# An antibody Fv against a Paenibacillus MarR family regulator

The surface covered by this antibody Fv spanned helices, strands and loops of a MarR family transcriptional regulator from Paenibacillus, mixing charged side chains with hydrophobic patches and exposed backbone. All structures and binding changes described here were computed, and none was observed experimentally.

Target sequence: MTRNDCTEQQILTLLNGLCNKIHHKFEHCTGISSSRLEILHELCGGIEVKQSMLQKHINIDNAAITRHLKQLEAEGMVTRRKNPDDNRETFVRLSDEGLEKIEGYKIEKENFIRQILKDFDDKEIPILADFLERMKHNISINKEL

Starting Fv: VH: EVQLQQSGAELVKPGASVKLSCTASGFTYTSPYIHWVKQRPEKGLEWIGRIDTQTGKTKYDPKFQDKATITADTSSNTAYLQLSSLTSEDTAVYYCAGLAVDSGYYWGQGTTLTVSS VL: DIQMTQSPASLSASVGETVTITCRASGNALNAVAWYQQKQGKSPQLLVYNANRLADGVPSRFSGSGSGTQYSLKINSLQPEDFGSYYCQHHDPYGWTFGGGTKLEIK

Predicted complex (target, then binder):
């Protein structure tokens, strides 16, 4: 039995559209972009990391992380300081204000996720996650793309 | 190599006070947080408090609020734990822990405090 | 304050086995969970921070996982040097709390 070509191509269109809607709606609903919340989450244990390590863990380009960190710093959410042994390195940690606010953002993120998944049965959610992980895995190991 | 060097063992009488020290060595930047932790035999690890070495602000576990005072001298990269009104319950090993970039926290070797009548 | 309930309190296993130690947080720990190994008479040694970040120099047979209120430390292919006590920690800079510990003994 042949697959439905329209359905398969529609999956990629739906994923792209979903990602765009999530990006746009997430900040409106939670008050913070998903990328900036991911940065805060990586720092939430009161650790200090190099900006380059943070970039690697979050997997975004250098210009994007620099913009996010400057915005977070201007809002008083993070502090940045230069490595005194190497002025090319910047250390980043969460400020006291950032720590206080991250709980609120976490709650809003959970509410947002709950709304996206409201029409799914408890059995369907792990199946959906498995489907998405398989696609992610196939993209990661296929060097010929 | 980066190390936190703690002061030597102390033997003190009940009712006295003691001041323990924790000095960072082996690198040129100041750890932004220094924490103090108590460990008694057969007991787990108990957080006492921390100091933000850049602002001087302290935070304590409520159990230690009236027992402990944490200070820091950034010019010498040294943090201090002062314990007052010592009792046998204060007999323990005391650790300091400092924040290391990309590595979480590194710990000092511990200072044994014995409070004995 | 987020309390950490660690289990089991003690554990015996043979070299080569895989063991798992768990911690339940009384509230959302926001992945600010660390795991330590402590040998008799020594200071705690960091294994994992931020739930799943392996500390420098820690063998890859150690791994951390979890989110929300449930966290675990897994040791694959247990080695003789792995015996000792293990502690989980919520490492929020406003206040640390530790699990009660797990004594791991090698059979």
């Amino acid at each position: 039995m042949t697959r439905n070509d329209c359905t398969e191509q529609q999956i990629l269109t739906l994923l792209n559209g979903l990602c765009n809607k999530i990006h746009h709606k997430f900040e409106h609903c939670t008050g913070i972009s998903s990328s900036r919340l991911e940065i805060l989450h990586e720092l939430c244990g009161g650790i200090e990391v190099k900006q380059s390590m943070l970039q690697k863990h979050i997997n975004i380009d250098n210009a994007a992380i620099t913009r996010h960190l400057k915005q977070l710093e201007a809002e008083g959410m993070v502090t940045r300081r230069k490595n005194p042994d190497d002025n090319r390195e910047t250390f980043v940690r969460l400020s006291d204000e950032g720590l206080e606010k991250i709980e609120g953002y976490k709650i809003e993120k959970e509410n947002f996720i709950r709304q996206i998944l409201k029409d799914f049965d408890d059995k369907e959610i792990p199946i959906l996650a498995d489907f998405l992980e398989r696609m992610k895995h196939n993209i990661s190991i296929n060097k010929e793309l | 190599e980066v190390q936190l060097q703690q002061s030597g063992a102390e033997l003190v009488k009940p009712g006295a006070s003691v001041k323990l020290s924790c000095t960072a060595s082996g690198f040129t930047y100041t750890s932004p947080y220094i924490h103090w932790v108590k460990q008694r035999p057969e007991k787990g690890l108990e957080w006492i408090g921390r100091i933000d070495t850049q602002t001087g602000k302290t935070k304590y576990d409520p159990k230690f609020q009236d027992k402990a005072t944490i200070t820091a001298d950034t010019s010498s990269n040294t943090a201090y734990l002062q314990l007052s009104s010592l009792t046998s319950e204060d007999t323990a090993v005391y650790y300091c822990a400092g924040l290391a970039v990309d590595s979480g926290y590194y710990w000092g070797q511990g200072t044994t405090l014995t409070v004995s009548s | 304050d987020i309390q950490m309930t660690q289990s089991p309190a003690s554990l015996s296993a043979s070299v080569g086995e895989t063991v798992t130690i768990t911690c339940r947080a009384s509230g959302n720990a926001l992945n600010a969970v660390a795991w330590y190994q402590q040998k008799q008479g020594k200071s705690p040694q960091l294994l994992v921070y931020n739930a799943n970040r392996l500390a420098d120099g820690v063998p890859s047979r150690f791994s951390g996982s979890g989110s929300g209120t449930q966290y675990s430390l897994k040791i694959n292919s247990l080695q003789p040097e792995d015996f000792g006590s293990y502690y989980c920690q919520h490492h929020d800079p406003y206040g640390w709390t530790f699990g009660g510990g797990t004594k791991l003994e090698i059979k």

Heavy and light chain residues are prefixed H: and L:, and unprefixed residues belong to the target. Numbering is sequential along each chain. Every mutant was compared with its parent, the best design up to that point.

## L:N28D

In CDR-L1, L:N28 lay against K106 on a target helix. The change to aspartate ranked better, and the mutant became the parent. The carboxylate kept that contact and added a salt bridge to K106, which probably outweighed repulsion from nearby E110.

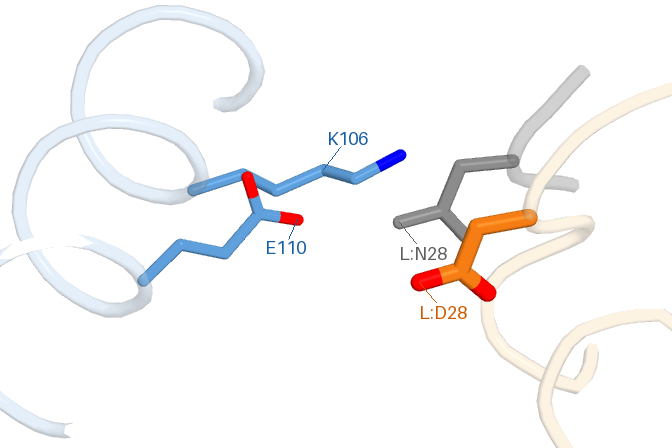
L:N28D is shown with K106 and E110, with the old side chain gray, the new one orange and target residues blue, as in the other close-ups. Here and below, any dashes link polar atoms that lie close in one sampled model; the text follows the consensus of the predictions, so the two can differ.

## H:T28S + H:A100K

H:T28 in CDR-H1 hydrogen-bonded to D85 and rested against it, while H:A100 in CDR-H3 only grazed E48. The pair was predicted to strengthen binding and was carried forward. Serine preserved the hydrogen bond, and lysine remained marginal to E48. Long-range attraction to that glutamate may have helped, but the contacts offered no clear explanation, and neither change could be credited alone.

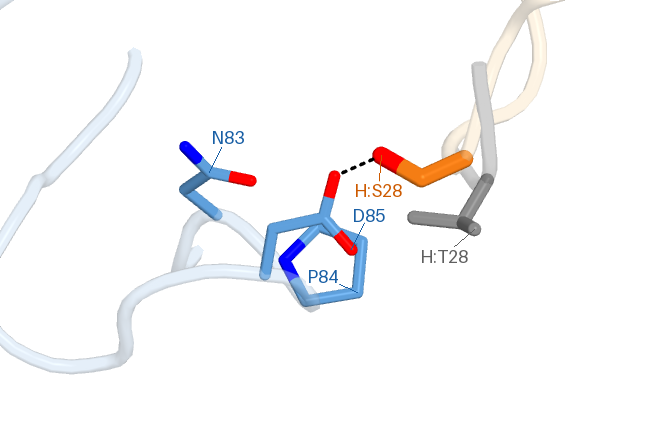
H:T28S is shown beside N83, P84 and D85.

## H:V101P

H:V101 in CDR-H3 nestled against E48, V49 and F91. Proline was predicted to destabilize the complex, so valine stayed. Of those partners, only F91 remained. The ring probably fitted this patch less well than a branched side chain, and may also have constrained the loop.

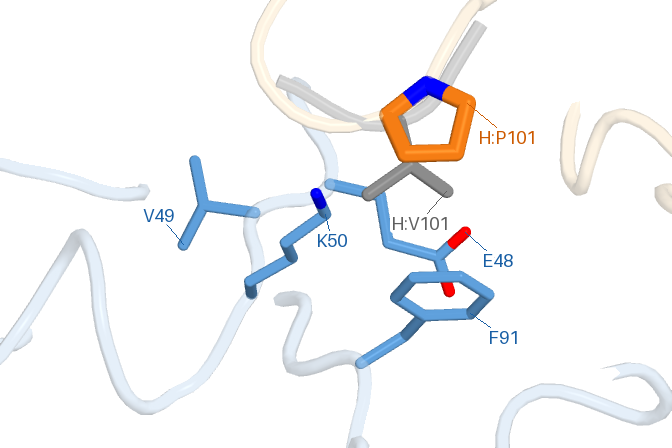
H:V101P is shown with E48, V49, K50 and F91.

## H:S103T + L:H91Y

H:S103 in CDR-H3 brushed I47, and L:H91 in CDR-L3 sat against G45, hydrogen-bonding to its backbone. This mutant ranked far worse. Threonine found no stable partner, while tyrosine kept the G45 contact without the hydrogen bond. L:N50 also lost its bond to the E42 backbone. Histidine's shorter polar ring may have suited the exposed backbone better, although the changes were not separated.

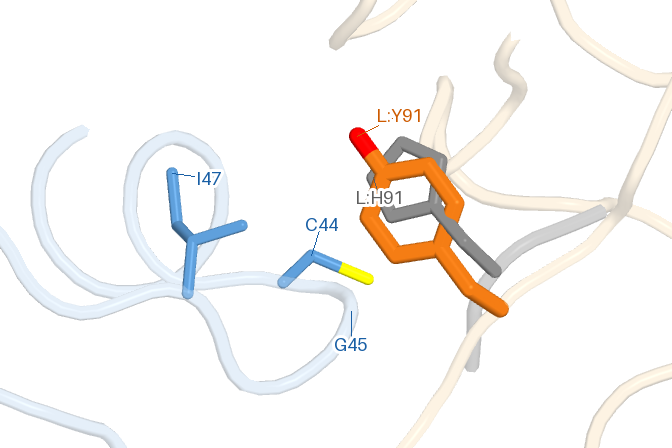
L:H91Y is shown near C44, G45 and I47.

## L:D28N

L:D28 formed a salt bridge with K106 and lay close to E110. Restoring asparagine was predicted to weaken binding, and the parent kept aspartate. The neutral amide made no lasting contact with the target, supporting the inference that the charge pair was useful in this background.

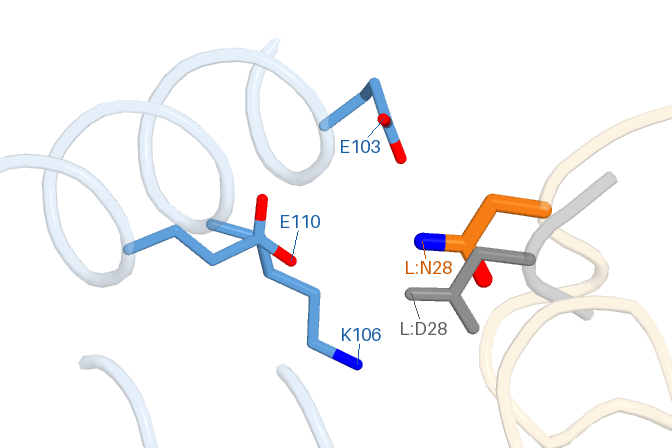
L:D28N is shown with E103, K106 and E110.

## H:Y33E + H:V101T

H:Y33 in CDR-H1 touched G46 and hydrogen-bonded to R93, while H:V101 covered E48, V49 and F91. Together the changes were predicted to be severely damaging. Glutamate formed a salt bridge with R93 but left G46, and threonine retained only F91. CDR-H1 also lost contacts with R81, D85 and F91. New charge pairs, including those of H:R50 and H:K59 with D96, apparently could not compensate for the poorer fit.

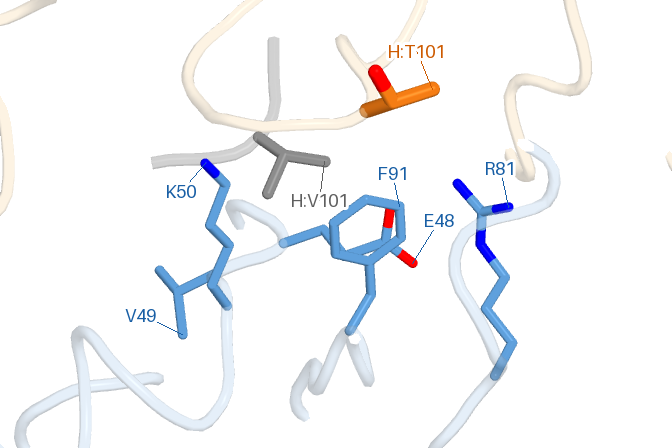
H:V101T is shown among E48, V49, K50, R81 and F91.

## H:P32I + L:L30R

H:P32 in CDR-H1 rested on E48 and R93, and L:L30 in CDR-L1 on C44 and K106. The mutant ranked much worse than its parent. Isoleucine held only R93, and arginine exchanged the leucine's contacts for a salt bridge to E103. Lost nonpolar contact, or a positive charge placed near K106, could have contributed, but either change might have been responsible.

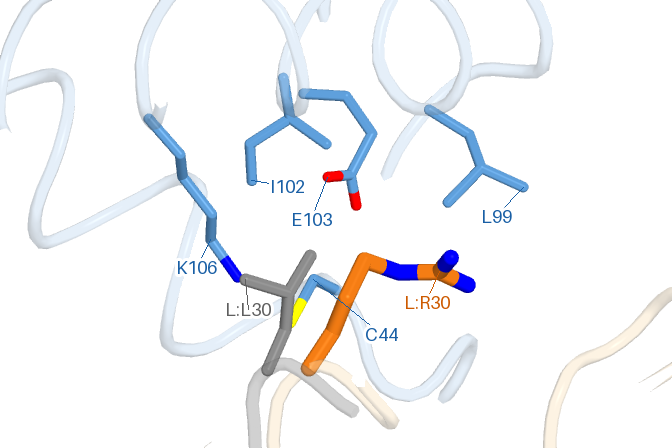
L:L30R is shown with C44, L99, I102, E103 and K106.

## H:S28R + H:Y29E + H:D52S

H:S28 hydrogen-bonded to D85, neighboring H:Y29 lay across R81, P84 and F91, and H:D52 in CDR-H2 paired with R93 near the like-charged D96. The combination was predicted to destabilize the complex greatly. No reliable binding arrangement emerged, so new contacts could not be assigned. Removing an aromatic surface and a salt bridge together was a plausible cause.

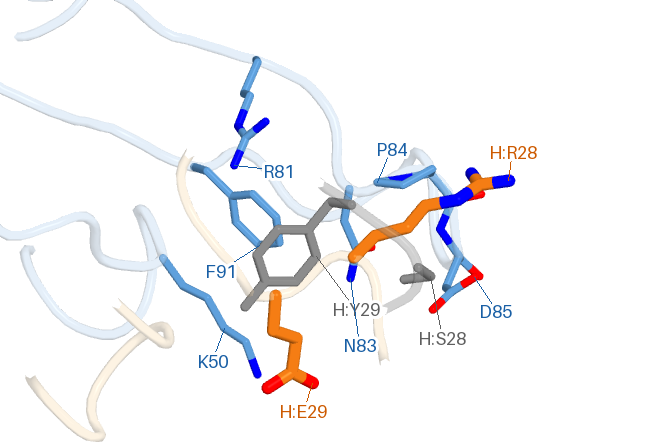
H:Y29E and H:S28R are laid onto the parent's pose, with K50, R81, N83, P84, D85 and F91.

## H:S103Y + L:A32I

H:S103 and the CDR-L1 residue L:A32 made only glancing contact with I47 and G45, respectively. Enlarging both was predicted to weaken binding sharply. Tyrosine nevertheless hydrogen-bonded to E42 and H57 and lay against V49, M53 and H57, while isoleucine met C44 and G45. Elsewhere, H:P32 lost R93 and H:V101 lost E48. The added bulk may have shifted the Fv, gaining local contacts at the expense of overall fit.

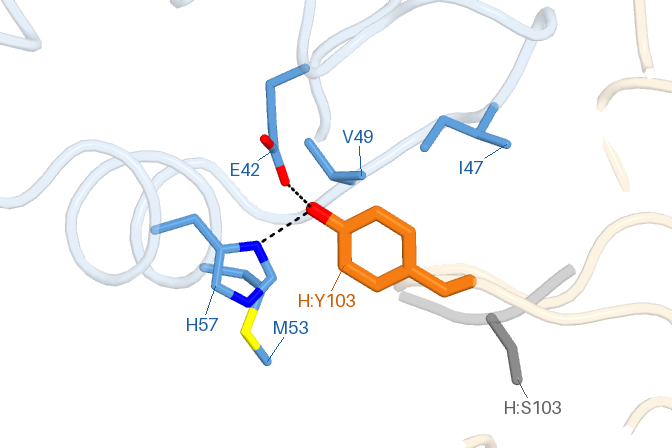
H:S103Y is shown with E42, I47, V49, M53 and H57.

## H:Y33F

H:Y33 contacted G46 and hydrogen-bonded to R93 on a target strand. Removing just its hydroxyl was predicted to be highly damaging. Phenylalanine scarcely reached R93 and no longer sat against G46, and H:P32 lost E48. The hydroxyl probably both engaged the arginine and positioned the ring, a dual role that glutamate could not have filled either.

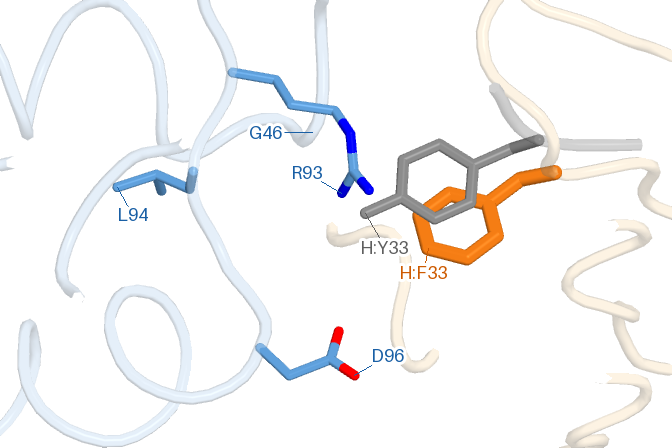
H:Y33F is shown with G46, R93, L94 and D96.

## H:S103L

H:S103 lay at the fringe of the interface, just reaching I47. With leucine there, the design ranked worse. The new side chain made no persistent target contact, so the contacts did not explain the decline. An effect on the shape of CDR-H3 was one possibility.

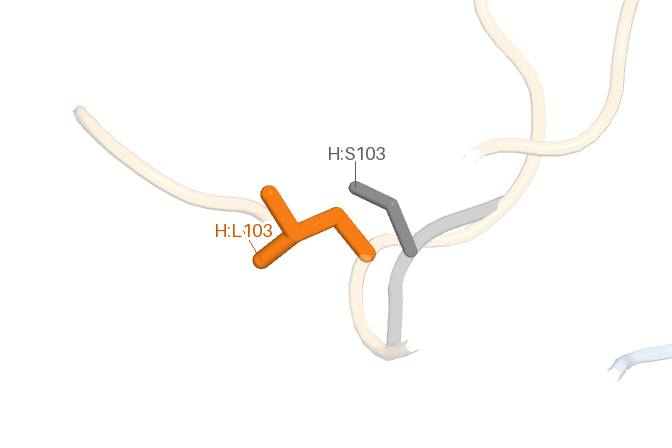
H:S103L is shown with no target residue close enough to be drawn.

## H:L99S + L:D28N + L:D92L

H:L99 in CDR-H3 contacted I47 and E48, L:D28 paired with K106, and L:D92 in CDR-L3 skimmed the target's L99. The combination was predicted to be advantageous and became the new parent. Serine kept I47, asparagine gave up the salt bridge, and the new leucine settled against C44. H:Y29 left P84 and gained contact and a hydrogen bond with E48.

Because L:D28N alone had ranked worse, the benefit probably came from one or both of the other changes. Leucine offered C44 a nonpolar partner, and the smaller serine may have let CDR-H1 settle differently around E48.

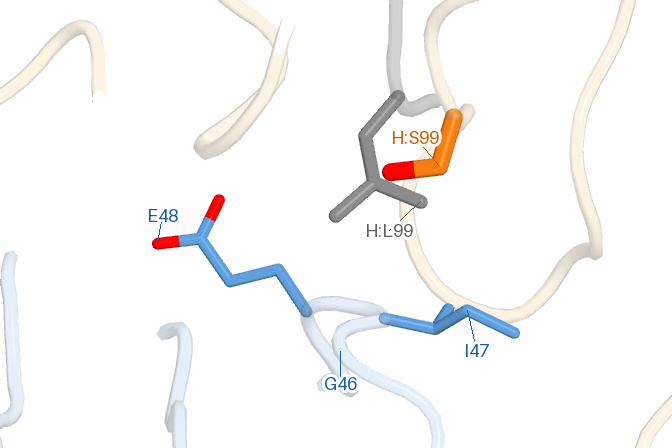
H:L99S is shown beside G46, I47 and E48.

## H:Y29R + H:V101F + L:Y94F

H:Y29 engaged E48 and F91, and H:V101 now touched V49, K50 and F91. L:Y94 in CDR-L3 rested on the target's L99 and hydrogen-bonded to its backbone. Changing all three ranked far worse, and no dependable pose was obtained. Crowding near F91 and loss of the tyrosines' interactions were possible causes that could not be distinguished.

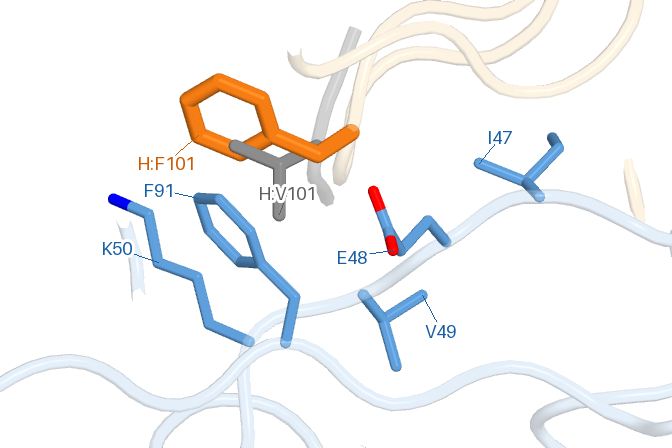
H:V101F is shown with I47, E48, V49, K50 and F91.

## H:D52I + L:N50T

H:D52 formed a salt bridge with R93, whereas L:N50 in CDR-L2 only skirted E42, G45 and I47. A large loss of binding strength was predicted for this pair. Isoleucine hardly met R93 or D96, threonine had no consistent partner, and H:Q54 no longer lay against R93. Depriving the arginine of its countercharge seemed the likelier cause, though that change was never tested alone.

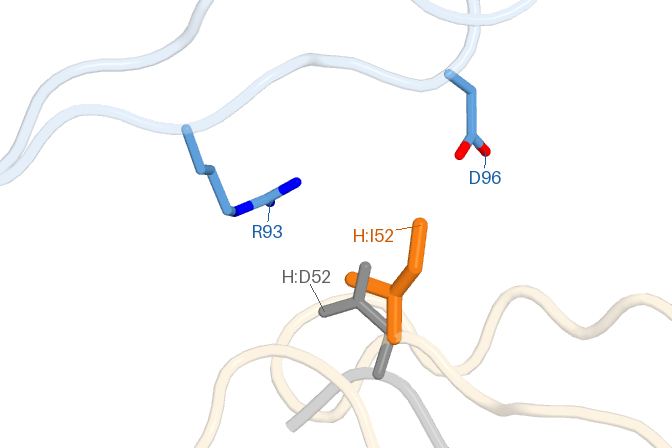
H:D52I is shown with R93 and D96.

## H:S28T + H:K57R + H:S103W

H:S28 hydrogen-bonded to D85, while H:K57 in CDR-H2 and H:S103 lightly touched D96 and I47, respectively. The mutant was predicted to destabilize the complex and was set aside. Threonine contacted D85 without the hydrogen bond, arginine paired with D96, and tryptophan covered G45 and I47. However, L:Y49 lost I47, H:D102 lost V49, and H:Q54 stopped resting on R93. The indole may have displaced existing contacts, although its effect was not isolated.

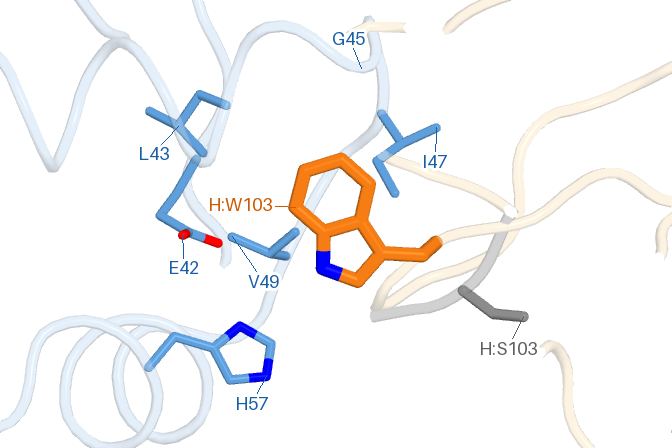
H:S103W is shown with E42, L43, G45, I47, V49 and H57.

## The resulting design

The best design was the mutant made by H:L99S + L:D28N + L:D92L. Since light chain position 28 had reverted, it differed from the start by H:T28S + H:L99S + H:A100K + L:D92L. It ranked far better than the starting Fv, with moderate confidence in its predicted interface.

Final Fv: VH: EVQLQQSGAELVKPGASVKLSCTASGFSYTSPYIHWVKQRPEKGLEWIGRIDTQTGKTKYDPKFQDKATITADTSSNTAYLQLSSLTSEDTAVYYCAGSKVDSGYYWGQGTTLTVSS VL: DIQMTQSPASLSASVGETVTITCRASGNALNAVAWYQQKQGKSPQLLVYNANRLADGVPSRFSGSGSGTQYSLKINSLQPEDFGSYYCQHHLPYGWTFGGGTKLEIK

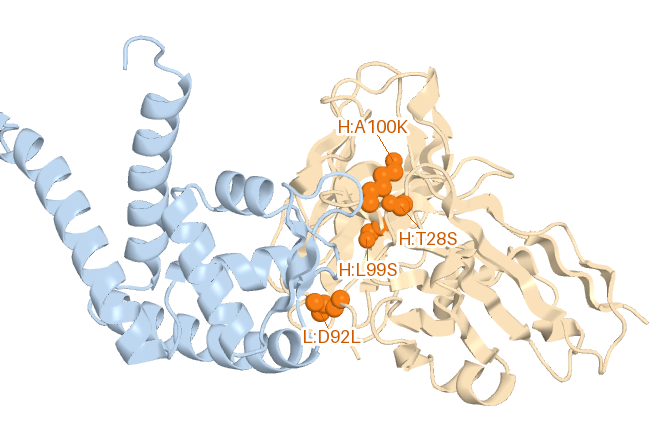
The whole final complex is shown with the target pale blue, the binder pale orange and the side chains that differ from the start as orange spheres.

## What the target wants from a binder

The predictions favored polar partners around R93: the tyrosine hydroxyl of H:Y33, which had the clearest individual support, alongside the carboxylate of H:D52 and the amide of H:Q54. At F91 they favored the aromatic H:Y29 and the compact, branched H:V101. The loop from G45 to K50 was held through its backbone by L:H91, H:D102 and H:Y105, with small H:S99 beside I47.

On the helices, the preferred design placed the leucines L:L30 and L:L92 against C44, the rings of L:P93 and L:Y94 against the target's L99, and positively charged L:R53 by E42 and H57. An acidic partner for K106 was predicted to help but was dispensable in combination with other changes.

The predictions disfavored proline at heavy chain position 101, removal of the H:Y33 hydroxyl, and every mutant that enlarged H:S103, although only leucine was tested there alone. Mutants that gained salt bridges or bulk while giving up established contacts also ranked worse.